# Editing a minibinder against a putative Ech hydrogenase component

The target is a putative Ech hydrogenase component from Elusimicrobium minutum.

Target sequence: MLKKNTDEELKELLEKDFDGMITDVTIKKLHRVYCMALGKDIYPITEILMNKLGFDYLCTITGVDCGDSIHALYHWGSKEGVLLTIEAVLPMDNLKLKSITPLIRGAVYYERELADLLGVEVEGLPEGNRYPLDEDFPKDQYPLRKNWDAAKYIKEHEKQEAEIKKLEGDNLCQK

Starting binder sequence: GKPSSPREILVRLAAAEGALQAGNLEKFKKIMKSFSKDDIEIIKKSKAIRKEYEKLKKVLNLQ

The predicted pose of the binder on its target:
Amino acid sequence: MLKKNTDEELKELLEKDFDGMITDVTIKKLHRVYCMALGKDIYPITEILMNKLGFDYLCTITGVDCGDSIHALYHWGSKEGVLLTIEAVLPMDNLKLKSITPLIRGAVYYERELADLLGVEVEGLPEGNRYPLDEDFPKDQYPLRKNWDAAKYIKEHEKQEAEIKKLEGDNLCQK
Amino acid sequence: GKPSSPREILVRLAAAEGALQAGNLEKFKKIMKSFSKDDIEIIKKSKAIRKEYEKLKKVLNLQ
């Protein structure tokens, strides 16, 4: 059981207790801790977070197209009010993640968003209805990618215009 | 250039591994040979980055 964490105590744990899978640990401001990892390491990182540090609240997963990579940001909340962001790097040549739904079922819809909007292959993602895109949306198009031609799609498929403009606003990648 | 940040180095290592997994050995080799002396010093300071770099360097040396 993890004792009450301060931001500095969490930073030390992230740097020392994750088998060298976490880097770039930064306290951005009070109770806002950020770090980075490789996408291939997200599952074992999640195991440690939940089992050893007692994180049990996954707030959301944010996907961002950074050009040569897709970054998946896993936002975890603690009972002490600390928000931990783990930025997972996925190379464009191998956009694969292992689903964390065996560890936390609430991840399922966030992972579907990564698959549908950005084209991330999430291994072990439970079968289900397409989400968040409609079943008739082209399956080879990913609206949150930088190279997606929203204007051409909107001209051809007017009923989706408002959703597309919202999705374009969600790109958070910083280079 | 200036030395890359640990963030930029991690992203490049991910790209190298991605290229390797995709069978693009030319891209993998190009990325692995792109790290400057300053980059190598930063790699040495981070356990996570060093671990990944050394793994991929071993693969590079088998080519």
């Amino acid at each position: 059981m993890l004792k009450k964490n301060t931001d500095e105590e969490l930073k030390e744990l992230l740097e020392k207790d994750f088998d060298g899978m976490i880097t770039d640990v930064t306290i951005k401001k009070l109770h806002r801790v950020y770090c980075m990892a490789l996408g291939k390491d997200i599952y074992p990182i999640t195991e440690i977070l939940m089992n050893k540090l007692g994180f049990d609240y996954l707030c959301t997963i944010t996907g961002v197209d950074c050009g040569d990579s897709i970054h998946a940001l896993y936002h975890w909340g603690s009972k002490e009010g600390v928000l931990l962001t783990i930025e997972a790097v996925l190379p464009m040549d191998n956009l694969k993640l292992k689903s964390i739904t065996p560890l936390i079922r609430g991840a399922v819809y966030y992972e579907r968003e990564l698959a549908d909007l950005l084209g991330v292959e999430v291994e072990g993602l439970p079968e289900g209805n397409r989400y968040p895109l409609d079943e008739d949306f082209p399956k080879d198009q990913y609206p949150l990618r930088k190279n997606w031609d929203a204007a051409k799609y909107i001209k051809e498929h007017e009923k989706q215009e408002a959703e597309i403009k919202k999705l374009e606003g969600d790109n958070l990648c910083q280079k | 250039g200036k030395p890359s940040s640990p963030r930029e180095i991690l992203v490049r290592l991910a790209a190298a591994e991605g290229a390797l997994q995709a069978g693009n050995l030319e891209k993998f080799k190009k990325i692995m040979k792109s790290f400057s002396k300053d980059d190598i010093e930063i790699i040495k300071k981070s356990k996570a980055i060093r671990k990944e770099y050394e793994k991929l360097k071993k693969v590079l040396n088998l080519q």

All structures and binding changes described here are computational predictions, not experimental observations.

## Helix 1 and the target's strands

The first step makes the edit P6->K in binder helix 1, where the proline has no stable contact with the target. Predicted affinity decreases. The lysine rests against target D24 but forms no salt bridge, so it may gain too little to repay the loss of a rigid proline. The starting design remains the parent sequence, on which the next edits are made.

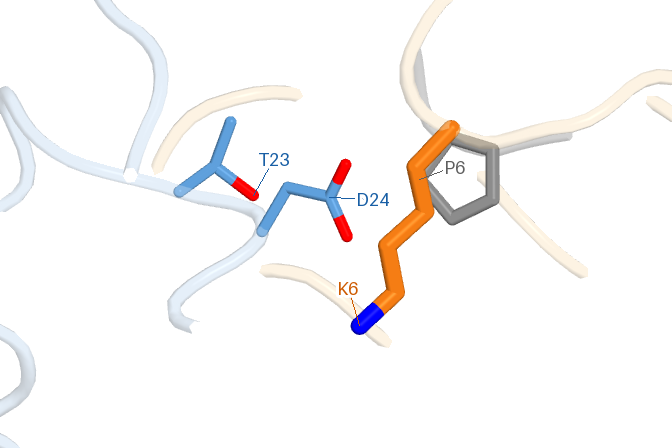
P6->K near target T23 and D24, with the old side chain in gray, the new one in orange and target residues in blue. These views use one predicted model apiece and draw its polar contacts as dashes; only those that persist from model to model count as bonds in the text.

Step 2 combines R7->A, L10->M, E17->Q and K55->Q. Binder R7 lies on target M36 and forms a salt bridge with target E87, while binder L10 covers target M36, A37 and L38. Target K40 pairs with binder E17 and sits near the like-charged binder K55. The variant ranks far lower. It has no reliable modelled pose; removing the charge pairing of binder R7 and E17 is a plausible cause.

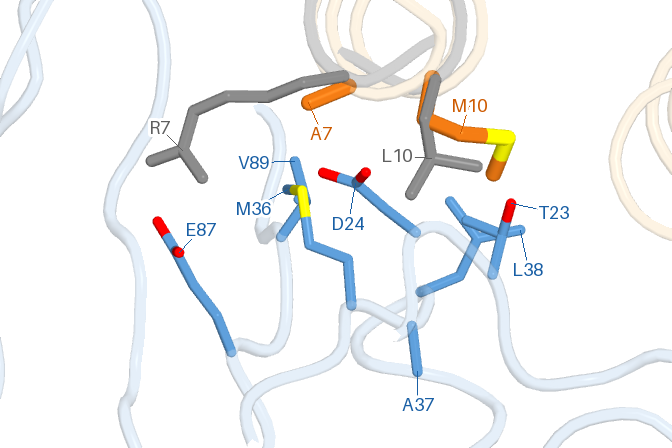
R7->A and L10->M, overlaid on the parent pose beside target M36, L38 and E87.

Step 3 pairs R7->N with A15->V. The arginine engages target M36 and E87, and the alanine only grazes target P91 and D93. Predicted affinity is much lower, and the binder cannot be placed with confidence. Asparagine is short and neutral, so it probably cannot replace arginine opposite target E87, although the valine's share is unknown.

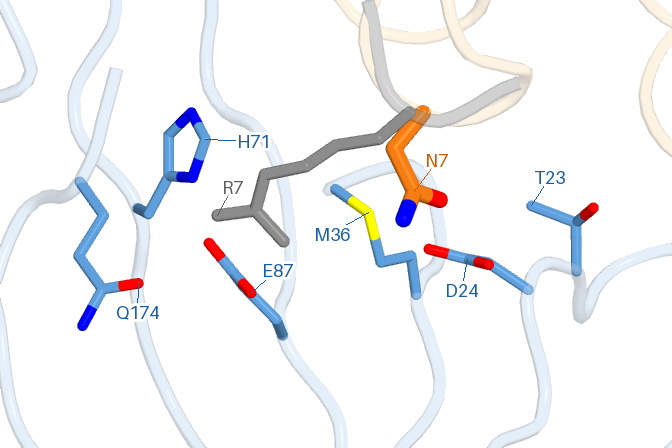
R7->N, superimposed on the parent pose near target M36, H71 and E87.

Next come L10->Y, A14->V, A19->L and S46->T. In that order, the old residues sit on target M36 through L38, touch target V89, skim target D93 and hydrogen-bond to target T23. This design underperforms badly in silico. Its pose is uncertain, but larger side chains at binder positions 10 and 14 might hold the helix away from the target's strands.

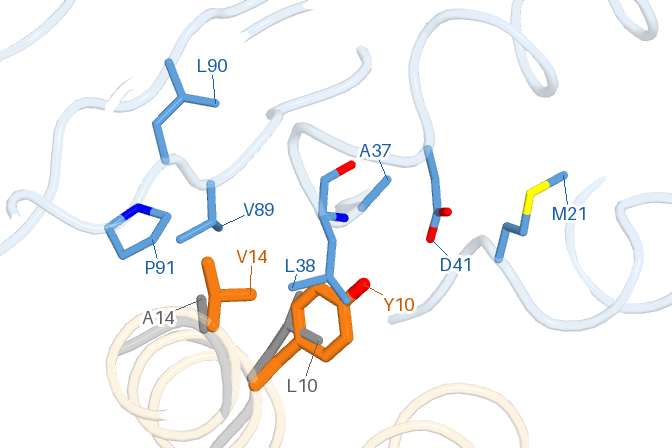
L10->Y and A14->V, placed on the parent pose by target A37, L38 and V89.

## Helix 4 and the target's loops

Step 5 is the single edit A48->L in binder helix 4, where alanine only brushes the target loop from G20 to T23. Predicted affinity increases. The leucine settles against target M21, I22 and T23, suggesting that its longer hydrophobic side chain fills space that alanine leaves open. Elsewhere, binder R7 gains a hydrogen bond to target H71, and binder Q21 to target N94. The edit joins the parent sequence.

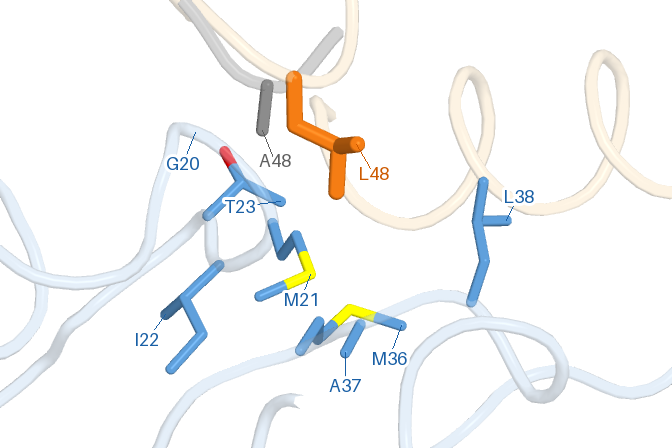
A48->L beside target G20, M21, I22 and T23.

Step 6 brings A15->M, S46->T, K47->S and E52->H. Binder A15 lightly touches target P91 and D93, as binder K47 does target E15. Binder S46 hydrogen-bonds to target T23, and binder E52 lies on target L38 while pairing with target K40. The result ranks far below the parent sequence, with no dependable pose. Histidine cannot supply glutamate's negative charge, which may contribute, but no edit is isolated.

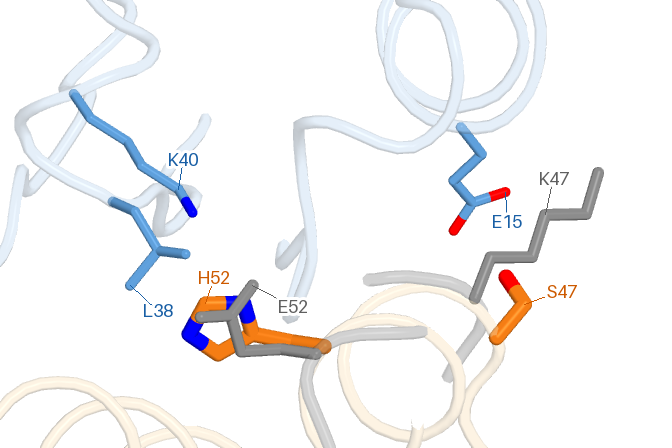
E52->H and K47->S, overlaid on the parent pose with target E15, L38 and K40.

In step 7, Q21->E changes a helix 1 glutamine that both leans on target N94 and hydrogen-bonds to it. Predicted affinity is essentially unchanged. Glutamate loses the packing but keeps a hydrogen bond, presumably because either side chain can accept one from asparagine. The parent sequence retains Q21.

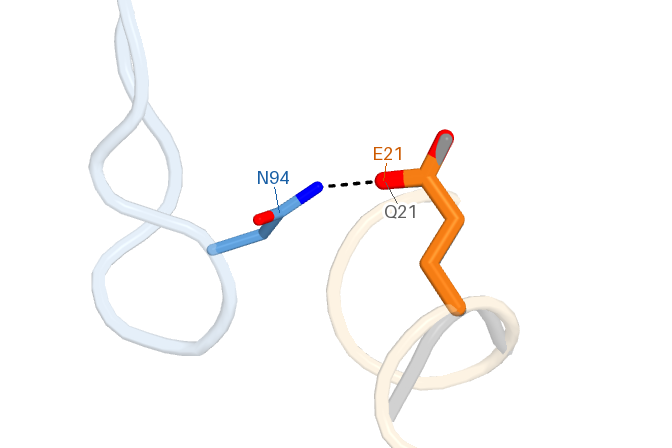
Q21->E next to target N94.

Step 8 joins A15->V to I42->A. The alanine is just within reach of target P91 and D93, while the isoleucine, in binder helix 3, makes no persistent target contact. The pair outperforms the parent sequence in silico, and both edits are carried forward. Binder V15 now meets target D68, whereas binder A42 still has no steady partner. Added packing is the visible explanation, though an indirect effect of position 42 cannot be excluded. Valine's acceptance here also points toward R7->N as the trouble in step 3.

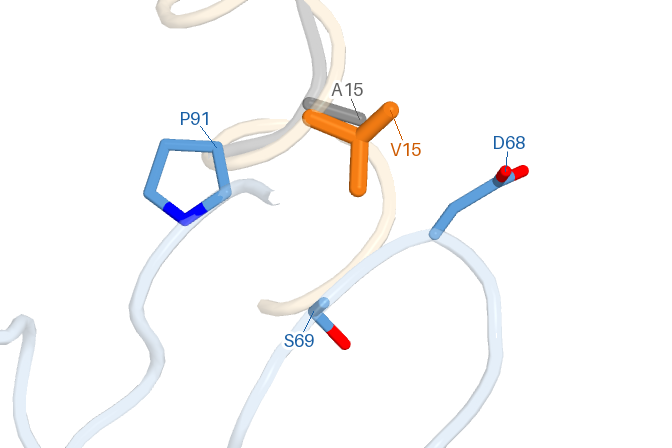
A15->V near target D68, S69 and P91.

The edits in step 9 are S46->D and L60->F. The serine, in a binder loop, hydrogen-bonds to target T23; the leucine, in helix 4, has no regular contact with the target. The variant ranks lower. Aspartate preserves the bond, phenylalanine finds no target partner, and binder R7 shifts its hydrogen bond from target H71 to target Y34. These contacts do not clearly explain the decline.

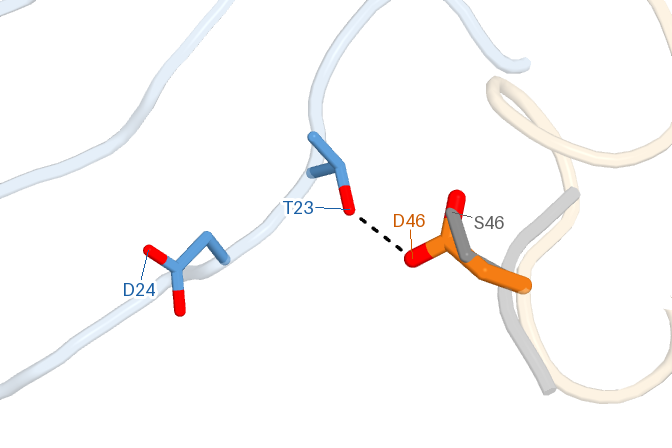
S46->D beside target T23 and D24.

## The central patch and its neighbours

Step 10 introduces R7->F and A19->Y. Binder R7 now contacts target M36, H71 and E87, while binder A19 scarcely reaches target D93. Predicted affinity decreases sharply, and no trustworthy pose emerges. Phenylalanine could lie against methionine, but it offers neither arginine's charge nor its hydrogen bonding, a likely cost whatever the tyrosine does.

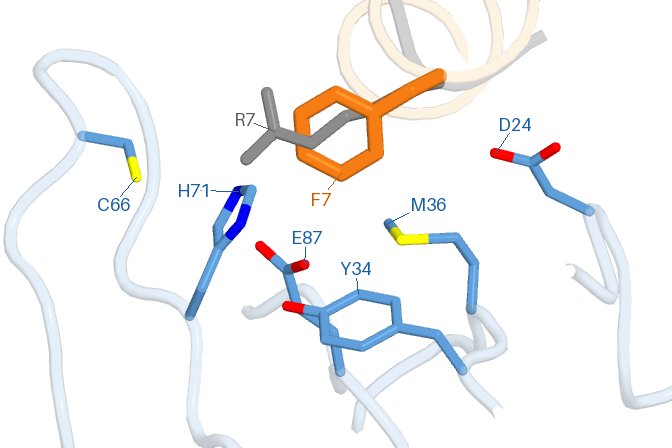
R7->F among target Y34, M36, H71 and E87.

In step 11, A14->S alters the residue facing target V89, and L48->I the one lying on target M21, I22 and T23. The design underperforms in silico by a wide margin. Yet serine still touches target V89, and isoleucine spans target G20 through T23, so lost contacts are not the explanation. A hydroxyl against a hydrophobic valine may be costly, as may a beta-branched side chain within a helix.

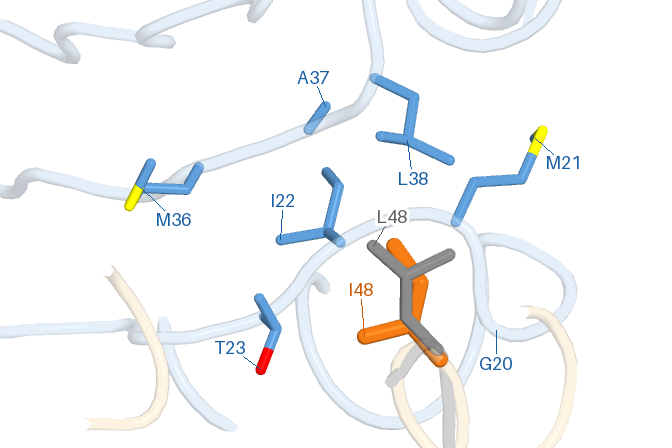
L48->I with target G20 through T23 and M36 through L38.

Step 12 makes L10->F alone, replacing the leucine that covers target M36, A37 and L38. Predicted affinity is lower. The ring keeps those partners and adds target T23 and V89, but other contacts disappear: binder R7's hydrogen bond to target H71, binder E17's salt bridge with target K40, and binder Q21's packing against target N94. The bulkier residue probably shifts helix 1, trading contacts along its length for a local gain.

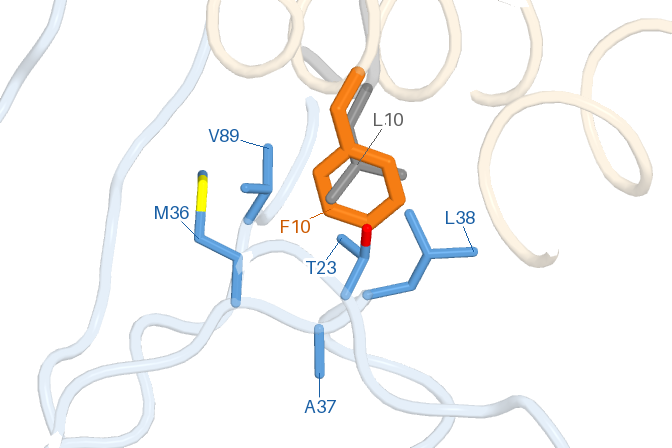
L10->F against target T23, M36, A37, L38 and V89.

Step 13 combines L10->F with A19->Q, changing both the leucine on target M36 through L38 and the alanine that skims target D93. It ranks far lower than the parent sequence. The gains and losses of step 12 recur, and the glutamine hydrogen-bonds to target D93. Since the drop is larger than with L10->F alone, glutamine appears to hurt in this setting despite its new bond; the contacts do not show why.

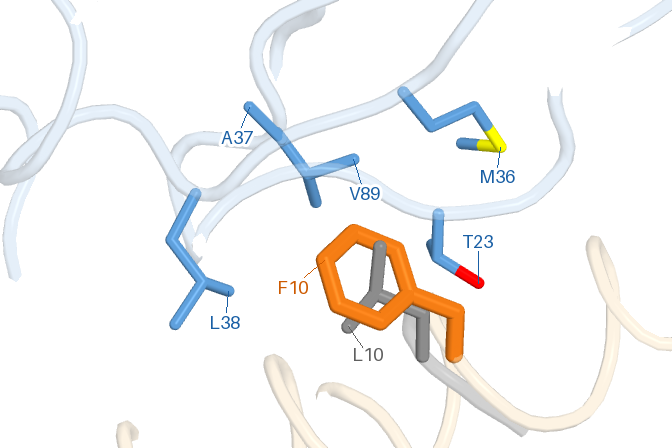
L10->F surrounded by target T23, M36 through L38, and V89.

## The edge near target P91 and the helix 4 flank

Step 14 makes R7->A, E17->P, G18->L and A19->S. The arginine engages target M36, H71 and E87, and the glutamate pairs with target K40. The glycine makes glancing contact with target P91, D93 and N94, and the alanine with target D93. Predicted affinity is far lower, and the binder's placement is unresolved. Likely causes include the removal of salt bridges and a proline that disrupts helix 1.

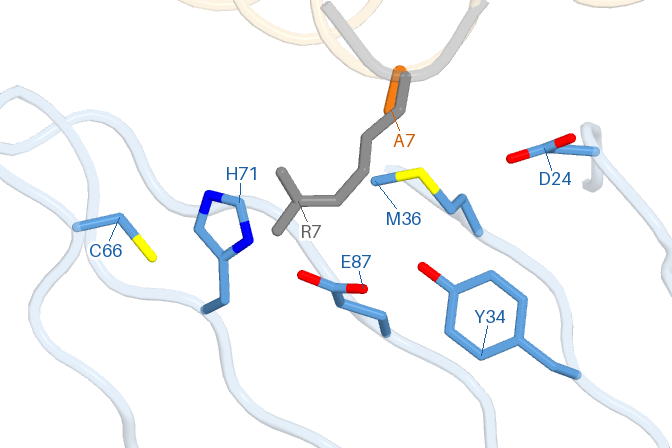
R7->A, superimposed on the parent pose near target M36, H71 and E87.

G18->H and K51->Y make up step 15. Both old residues touch the target only faintly, the glycine at P91, D93 and N94 and the lysine at D19. The variant strongly underperforms in silico. Without a reliable pose the cause stays open, but faint contact need not mean spare room: glycine may permit a close approach that a ring would block.

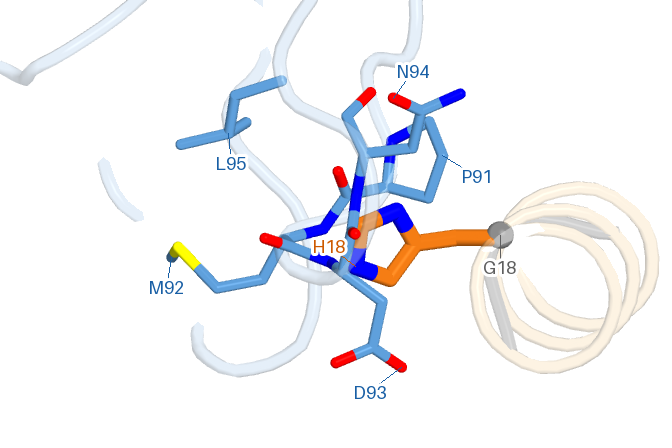
G18->H, placed on the parent pose by target P91, D93 and N94.

Step 16 applies G18->H, L48->I, I49->F and E52->D. Binder G18 borders target P91, D93 and N94; binder L48 lies along target M21 through T23; binder I49 touches target T23; and binder E52 contacts target L38 and K40. Predicted affinity decreases steeply, leaving no convincing pose. The first two edits each appear in another large drop, which makes them suspects, and the shorter aspartate may also struggle to reach target K40.

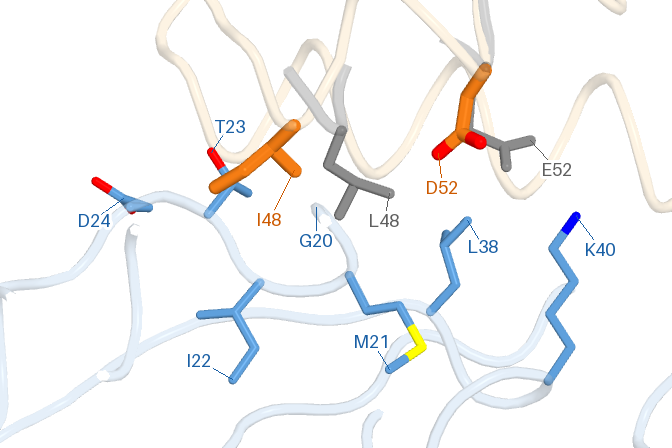
L48->I and E52->D, overlaid on the parent pose near target M21, T23, L38 and K40.

Step 17 applies P6->K, V15->L, S46->D and I49->L. In the parent sequence, the proline now rests on target D24 and the valine on target D68, while the serine hydrogen-bonds to target T23 and the isoleucine leans against it. The variant ranks higher, and all four edits are kept.

Binder L15 reaches target P91 as well as D68. Binder K6 and D46 preserve their predecessors' contacts, while binder L49 only grazes target T23. Elsewhere, binder R7 gains a hydrogen bond to target Y34, binder L10 reaches target V89, and binder K51 bonds to the backbone of target D19. The binder may be seating itself more snugly overall. No single edit can take the credit, and because P6->K and S46->D also occur in lower-ranking variants, they may either depend on context or be costs that the other edits outweigh.

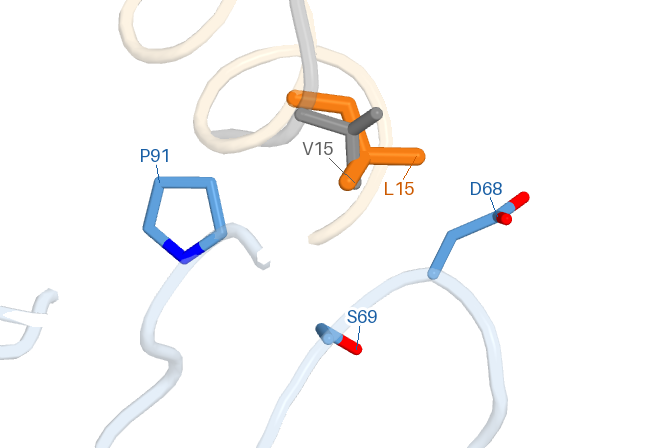
V15->L beside target D68, S69 and P91.

## The whole interface

The design from step 17 is the best overall, with far higher predicted affinity than the start. It carries P6->K, A15->L, I42->A, S46->D, A48->L and I49->L.

Final binder sequence: GKPSSKREILVRLALAEGALQAGNLEKFKKIMKSFSKDDIEAIKKDKLLRKEYEKLKKVLNLQ

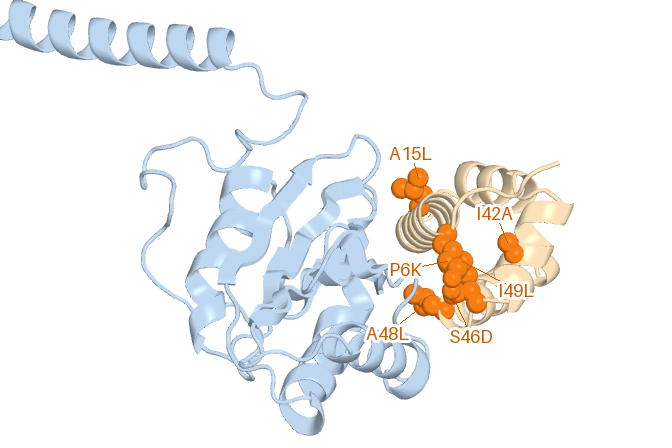
The final complex, with the target pale blue, the binder pale orange and side chains that differ from the start as orange spheres.

The predictions favor a binder that lays modest hydrophobic side chains, L10, V11 and A14, across the target patch formed by M36, A37, L38 and V89. Beside this patch, they favor leucine at binder position 48 against the target loop from G20 to T23, the only gain traced to a single edit. Valine or leucine at binder position 15, reaching target D68, accompanies the other gains.

Around this core, the favored designs match the target's charges. Binder R7 pairs with target E87, binder E17 and E52 with target K40, and binder K27 with target D93. Every variant replacing binder R7, E17 or E52 ranks far lower, although each also carries other edits. Binder positions 21 and 46 supply polar partners for target N94 and T23, respectively.

The predictions disfavor an aromatic ring at binder position 10. More tentatively, because the evidence comes from combined edits, they argue against enlarging binder A14, G18 or A19, or exchanging binder L48 for isoleucine. Added bulk is favored where it appears to fill a gap while leaving the surrounding salt bridges intact.